The target is a cyclic nucleotide-binding domain-containing protein from Nitrososphaerota.

Target sequence: MGEIGEVMHLARSGRLIVKLSSEARPGEILVDASGKRVGKIAELIGPVKAPYASVIPMTDRTAKLVGAKVFSAGMAKPARRQRR

Starting minibinder sequence: SWGNGPYYLIDSKFDPRRDLYLVTILSNRDGRRREERIEIPRVSRRRLMSALRRIARARGGRDYDDVEIDSIIDQQ

This is the structural model for those sequences.
């Protein structure tokens, strides 16, 4: 798991806006530093050379996530390593 | 080459000779990929945000809020 970026804003739509420090794609599941789920990337927005991710949250405590680093947990099954 | 998922990405360059922004928009909504070039006269940041929001809506895309649009033009 590598650092994906940092939560910069909470949009009025309820989306978390993440400034990316690594390549990421829609469908990716994001977790915080302790491994707790943050959300799923729904869309890439922003500058072509430095995109942000628009993230659908998987937690109700989104305001506290502003400023938090986020990490990739993969695209589908986050828990067990069943071949995946 | 931004994958198969949704994106709305811009690249902008100010042309001082013509006093306008040359803006390239790369988008993918529901698998419909588009690349467009538009020219936006030099305007305030607020007017640029309004123009880009209007363009996004005209494509049947999302109605981005102010925070999302601000992120979209952050590199301006």
């Amino acid at each position: 798991m590598g650092e994906i970026g940092e939560v910069m804003h909470l949009a009025r739509s309820g989306r978390l806006i993440v400034k990316l420090s690594s390549e990421a794609r829609p469908g990716e599941i994001l977790v915080d530093a302790s491994g707790k789920r943050v959300g799923k990337i729904a869309e890439l927005i922003g500058p072509v050379k430095a995109p942000y991710a628009s993230v659908i949250p998987m937690t109700d405590r989104t305001a506290k996530l502003v400023g938090a680093k986020v990490f990739s947990a993969g695209m589908a099954k986050p828990a067990r390593r069943q071949r995946r | 080459s931004w994958g198969n998922g949704p994106y709305y990405l811009i690249d902008s360059k100010f042309d001082p000779r013509r006093d306008l922004y040359l803006v390239t928009i790369l988008s993918n909504r529901d698998g419909r990929r588009r690349e467009e070039r538009i020219e936006i006269p030099r305007v305030s940041r607020r007017r640029l945000m309004s123009a880009l929001r209007r363009i996004a809506r005209a494509r049947g895309g999302r109605d981005y809020d102010d925070v999302e649009i601000d992120s979209i033009i952050d590199q301006q």

All the structures here are computed, so every effect on binding is a prediction rather than a measurement.

## Design 1: Y7F/L9F

We begin with Y7F/L9F, which is predicted to be very harmful relative to our baseline, the starting sequence. In the binder's first strand, Tyr7 rests on target Leu44, while Leu9 nestles among target Leu44, Ile45, Gly46, Val48 and Pro51. The variant has no reliable placement on the target, so we have no new contacts to read. A ring may be too bulky at position 9, but we cannot separate that from losing the hydroxyl at 7.

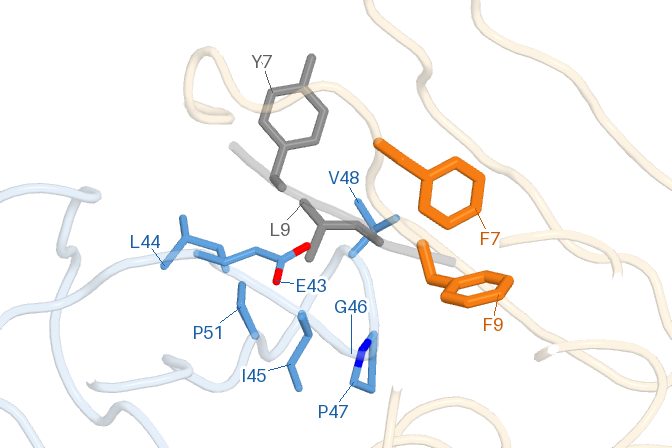
Y7F/L9F is laid onto the baseline pose beside target Glu43 through Val48 and Pro51, with old side chains gray, new ones orange and target residues blue. Throughout, dashed lines are the polar contacts of just the one model drawn; a bond that most other predictions lack is treated as absent in the text.

## Design 2: P6H/D65L

P6H/D65L, a pair of loop replacements, is also predicted to be very harmful. Binder Pro6 lies against target Pro26 and Glu43 and makes a backbone hydrogen bond with Leu44. Binder Asp65 hydrogen bonds to the backbone of target Arg12 and Ser13. The variant's docking is uncertain, and either the loss of proline's rigidity or leucine's lack of a polar group could be responsible.

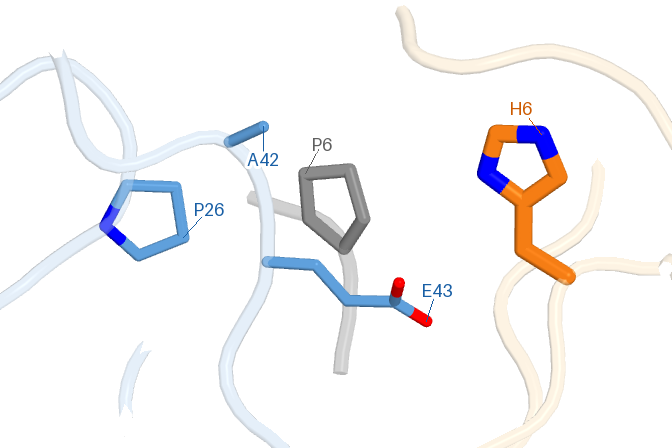
P6H is overlaid on the baseline pose near target Pro26, Ala42 and Glu43.

## Design 3: I10E/I72R

Next comes I10E/I72R, predicted to be severely harmful. Ile10, in the binder's first strand, shares backbone hydrogen bonds with target Gly46 and Val48. Ile72, in its second helix, leans on target Ile45 and Gly46. With both charged, no convincing complex forms, perhaps because charges are costly to bury along this nonpolar stretch.

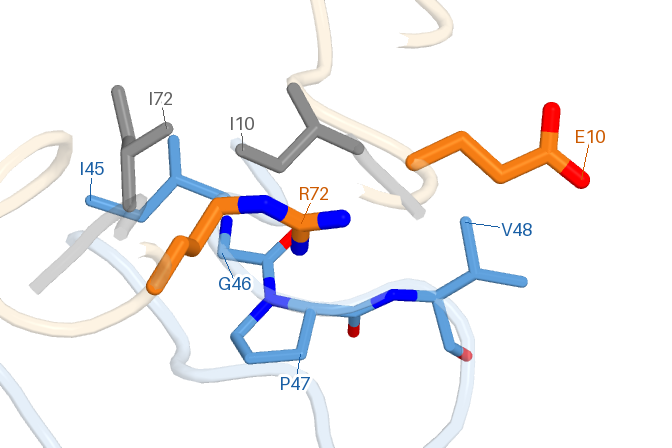
I10E/I72R appears on the baseline pose with target Ile45, Gly46, Pro47 and Val48.

## Design 4: D65F

D65F alone is predicted to be very harmful. Phenylalanine's side chain cannot accept the hydrogen bonds that binder Asp65 takes from the backbone of target Arg12 and Ser13, and the binder no longer docks reliably. This loop position seems to need polarity, small size or both.

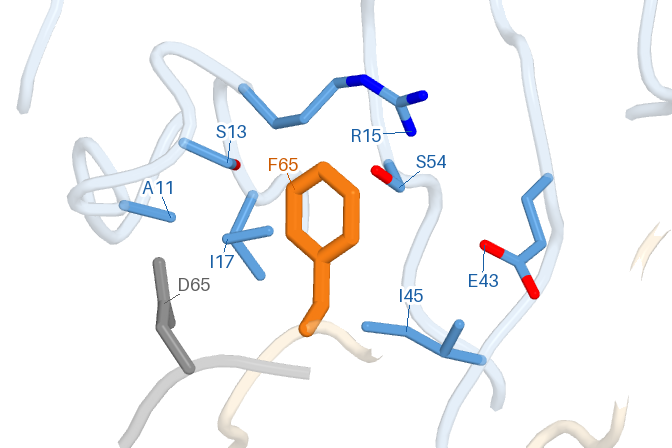
D65F is superimposed on the baseline pose, with target residues including Ala11, Ser13, Arg15 and Ile17.

## Design 5: D65E/Q75K

The prediction for D65E/Q75K is again strongly harmful. Glutamate keeps the charge of binder Asp65, but its extra length may spoil the fit to the backbone of target Arg12 and Ser13. Binder Gln75, in the second helix, has no consistent target contact. That makes position 65 the likelier cause, although without a trustworthy complex or separate replacements we cannot clear the lysine.

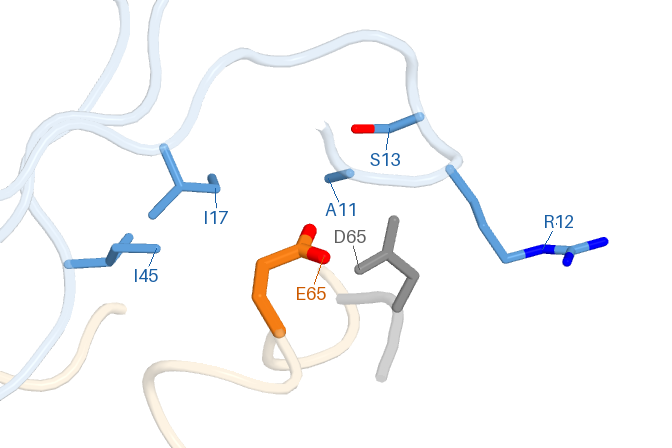
D65E is set on the baseline pose among target Ala11, Arg12, Ser13, Ile17 and Ile45.

## Design 6: D65Y/V67L

Together, D65Y/V67L are predicted to be very harmful. In the baseline, binder Asp65 sits against target Arg12, and Val67, on the second helix, meets target His9 and Ala11. Both replacements add bulk, so crowding is plausible, but the variant's position is too uncertain to show it.

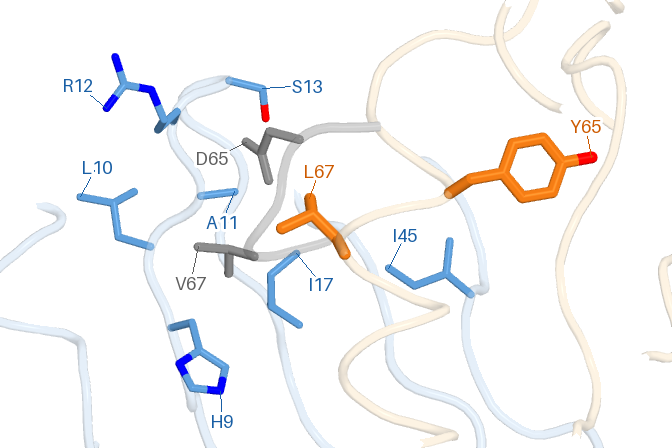
D65Y/V67L is laid over the baseline pose near target His9 through Ser13, Ile17 and Ile45.

## Design 7: I72K

I72K is predicted to be highly harmful by itself. Binder Ile72 offers a nonpolar surface to target Ile45 and Gly46, and with lysine there is no dependable binding mode. Recall the arginine in Design 3: both results fit the idea that this helix position tolerates positive charge poorly.

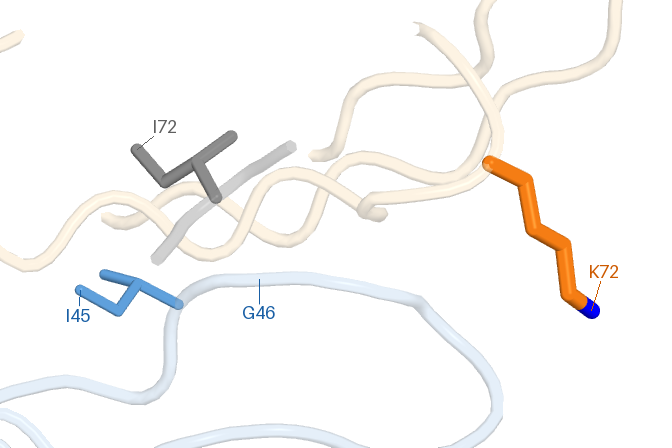
I72K is shown on the baseline pose beside target Ile45 and Gly46.

## Design 8: P6Y

P6Y, too, is predicted to be very harmful. Binder Pro6 fits against target Pro26 and Glu43, whereas the tyrosine variant gives no contacts we can trust. Proline may hold the backbone ready for its hydrogen bond with target Leu44, a job that neither tyrosine nor the earlier histidine would do as well.

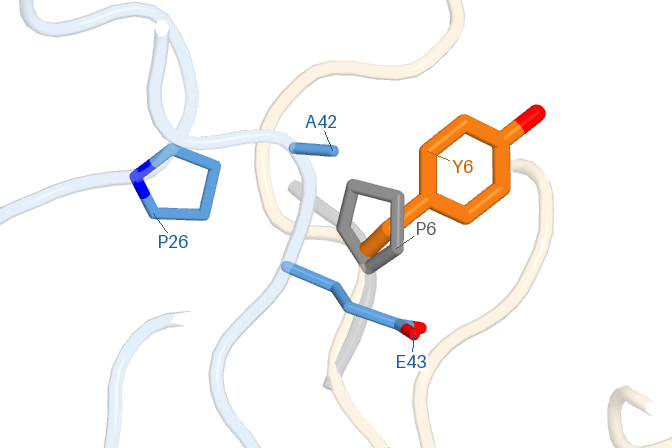
P6Y is seen with target Pro26, Ala42 and Glu43.

## Design 9: L9E

With L9E, the predicted effect is severely harmful. Binder Leu9 occupies the hydrophobic patch around target Leu44, Ile45, Val48 and Pro51. A carboxylate there would probably shed water with little compensation, which could explain why the variant finds no settled position.

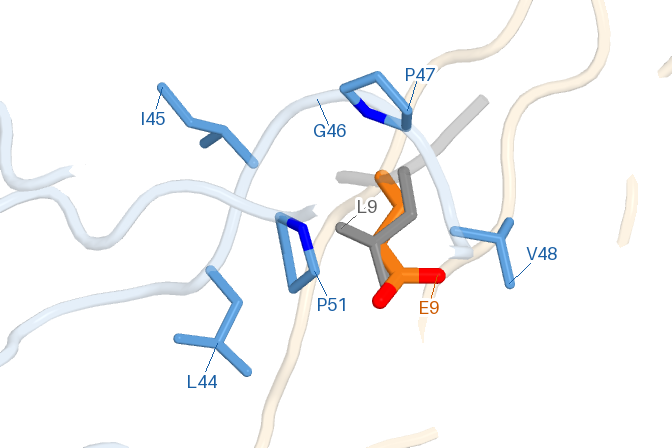
L9E is drawn beside target Leu44 through Val48 and Pro51.

## Design 10: D65H

Back in the loop, D65H is predicted to be very harmful. Histidine can form hydrogen bonds, yet no credible arrangement takes the place of binder Asp65's hold on target Arg12 and Ser13. Polarity alone appears insufficient, so size or charge may matter too.

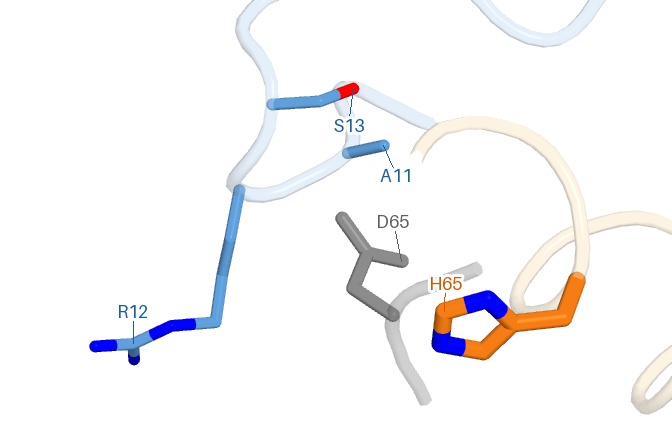
D65H is placed on the baseline pose next to target Ala11, Arg12 and Ser13.

## Design 11: Y64D/E68D

Y64D/E68D is predicted to be strongly harmful. Tyr64, in the binder's loop, touches and hydrogen bonds to target Glu43. Glu68, on its second helix, contacts target Ala11 and hydrogen bonds to Ser13. Asp64 might repel target Glu43, and Asp68 might fall short of its partners, but the variant's docking is unresolved and we cannot divide the blame.

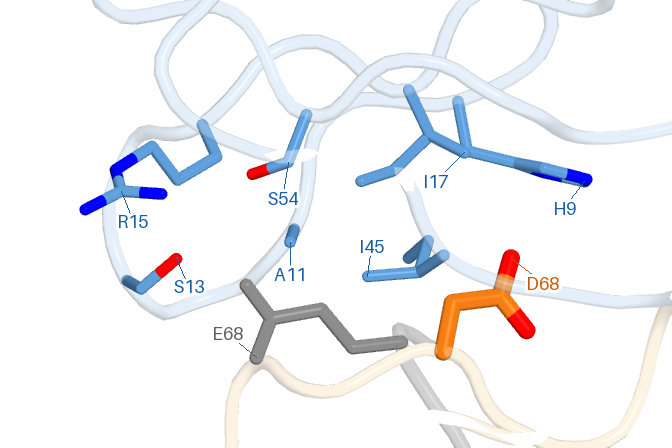
E68D is overlaid on the baseline pose, with target residues including His9, Ala11, Ser13 and Ile17.

## Design 12: R29Q

R29Q, still made on the starting sequence, is predicted to be helpful. Arg29, in the binder's second strand, has no stable target contact, while Gln29 just grazes target Glu43. Binder Arg62 also comes to rest against target Arg15. Removing a positive charge may ease repulsion in this neighborhood, though such modest contact changes leave the reason open. We carry R29Q into the baseline.

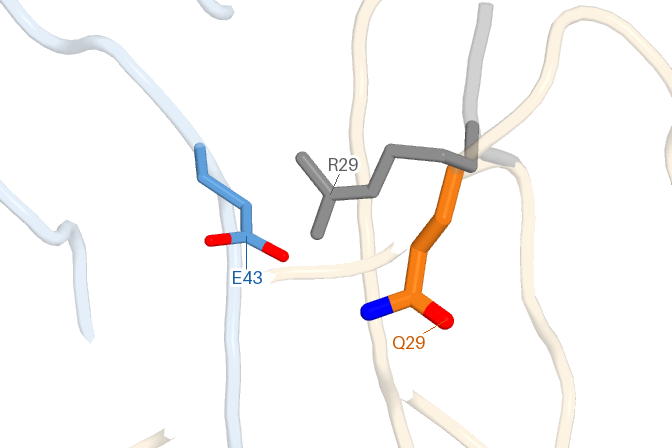
R29Q is shown with target Glu43.

## Design 13: S12V

Adding S12V is predicted to be helpful as well. Neither serine nor valine at this first-strand position keeps contact with the target, so there is no direct explanation. Valine favors strands and may steady this one.

Elsewhere, binder Tyr64 trades its hydrogen bond with target Glu43 for one to the Gly46 backbone and gains contact with Ile45. Binder Leu9 shifts its packing from target Gly46 to Pro51, and binder Arg62 stops leaning on target Arg15. The baseline now carries S12V/R29Q.

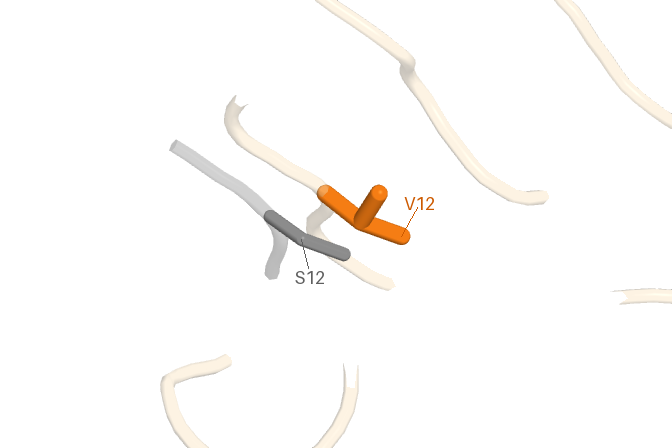
S12V is shown with no target residue near enough to draw.

## Design 14: E68I

Now take E68I, whose predicted effect is helpful. In the current baseline, binder Glu68 hydrogen bonds to target His9 and lies against His9, Ile17 and Tyr52. Isoleucine gives up that bond and settles against target Ile45 and Tyr52. These largely nonpolar neighbors probably suit a branched hydrocarbon better than a charge, so a hydrogen bond can be worth trading away. E68I joins the baseline.

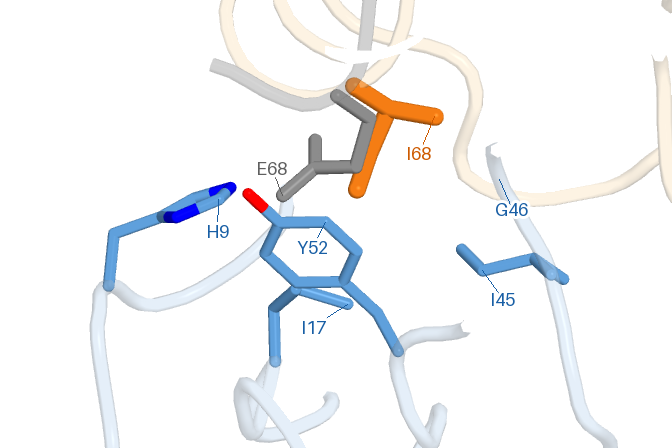
E68I appears among target His9, Ile17, Ile45, Gly46 and Tyr52.

## Design 15: G3Q/S71W

G3Q/S71W is predicted to be harmful. Gly3, in a binder loop, brushes target Arg25, but Gln3 has no lasting contact. On the second helix, Trp71 keeps serine's contacts with target Pro47 and Tyr52 and also reaches Lys19. Binder Asp63 and Ile68 pick up target Arg15 and Ile17, respectively.

However, binder Trp2 leaves target Val48 for Glu23, and binder Ile10 loses its backbone hydrogen bond to Val48. Looser strand pairing may outweigh the added packing, and either replacement could cause it. We keep neither.

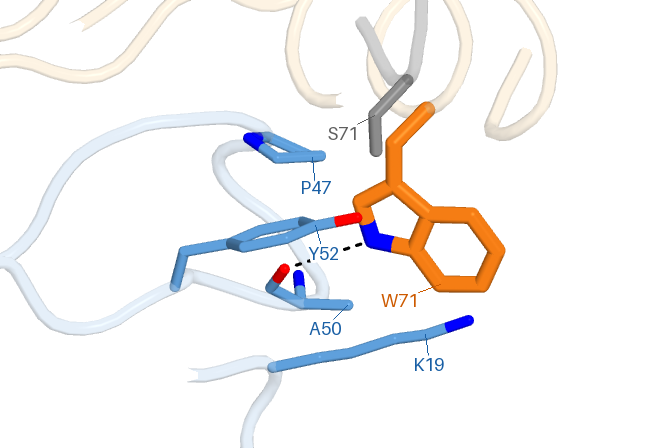
S71W is drawn with target Lys19, Pro47, Ala50 and Tyr52.

## Design 16: V67E

V67E is predicted to be harmless, leaving the design about level with the baseline. Binder Val67 touches target His9. Glutamate extends to target Met8 and Tyr52 as well, and hydrogen bonds to His9 and Tyr52. The cost of drawing a flexible, charged side chain out of water may cancel those gains. The baseline retains valine.

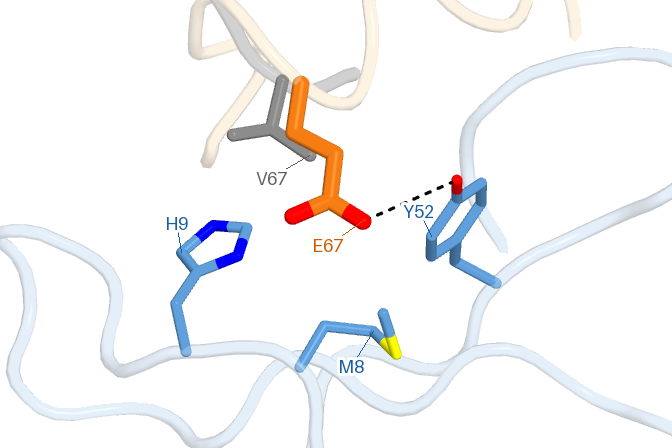
V67E is seen beside target Met8, His9 and Tyr52.

## Design 17: D65S

For D65S, the predicted effect is harmless and essentially neutral. In this baseline, binder Asp65 contacts and hydrogen bonds to target His9, and serine preserves the bond while losing the packing. A short polar side chain may be enough, which fits the poor showing of larger ones. Bear in mind, though, that those were tried when this position faced target Arg12 and Ser13. Asp65 stays.

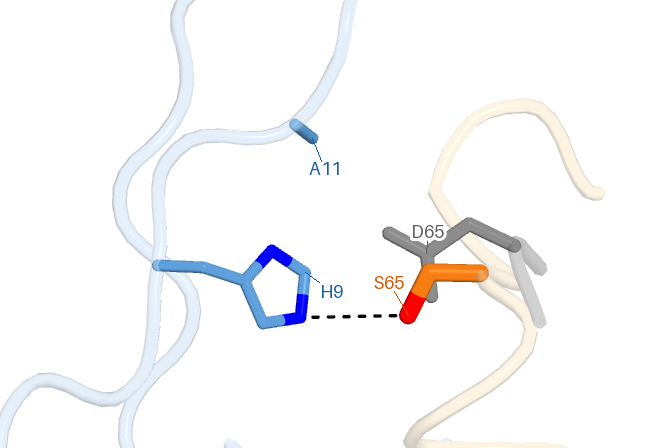
D65S is shown near target His9 and Ala11.

## Design 18: W2F/Y8F

W2F/Y8F is predicted to be helpful. Trp2, in the binder's opening loop, touches target Leu44 and Val48, while Phe2 keeps only Val48. In the first strand, Phe8 makes the same backbone hydrogen bond to target Leu44 as Tyr8. Both side chains become smaller and less polar, but the contacts do not explain the gain, and neither can take sole credit. Both enter the baseline.

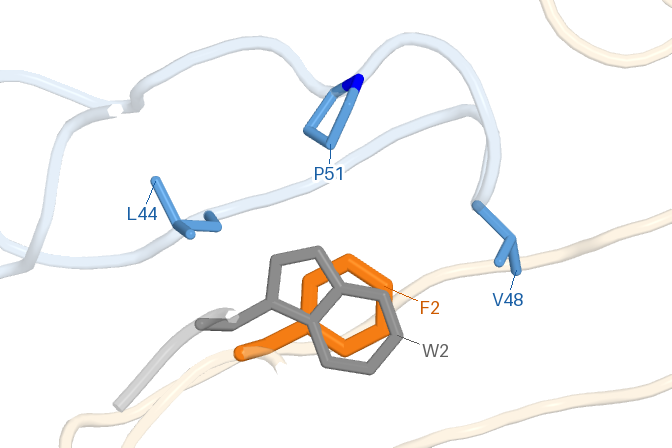
W2F appears beside target Leu44, Val48 and Pro51.

## What this target wants

The best design overall carries W2F/Y8F/S12V/R29Q/E68I. It is predicted to be far better than the start, and its interface is modeled with confidence.

Final sequence: SFGNGPYFLIDVKFDPRRDLYLVTILSNQDGRRREERIEIPRVSRRRLMSALRRIARARGGRDYDDVIIDSIIDQQ

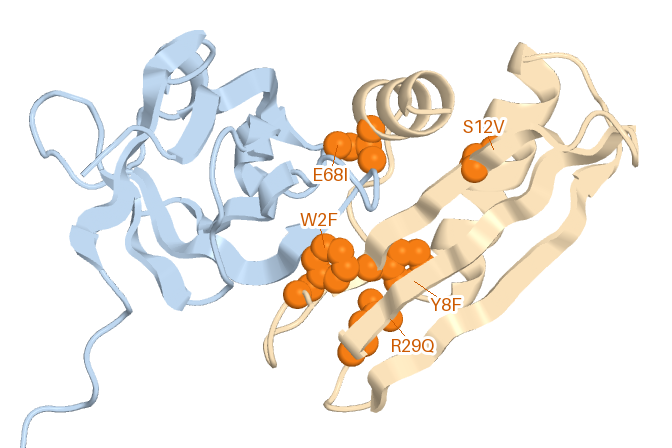
The whole final complex has the target in pale blue and the binder in pale orange, with the side chains of W2F/Y8F/S12V/R29Q/E68I as orange spheres.

First, the predictions favor backbone pairing along the target's Leu44 to Val48 stretch, supplied by binder positions 6, 8 and 10. They favor proline at 6 and a nonpolar leucine at 9, with binder Tyr7 on target Leu44 and binder Phe2, Asp11 and Leu26 around target Val48.

Second, they favor aliphatic side chains on the binder's second helix, where Ile68 meets target Ile45 and Tyr52, and Ile72 covers target Gly46 and Pro47.

Third, they favor well-fitted polar groups around that core. Binder position 65 suits a short hydrogen-bonding residue, aspartate or serine, facing target His9. Glutamine is preferred to arginine at 29 and ends up hydrogen bonded to target Glu43. Binder Asp63 bonds to target Ser13 and Ser54, and binder Tyr64 to the Gly46 backbone, though neither is tested alone. Away from direct contact, valine is preferred to serine at 12.

The predictions argue against a negative charge at binder position 9, a positive charge at 72, and large rings at 6 or 65. They also suggest caution about adding contacts for their own sake, especially when the backbone pairing loosens in exchange.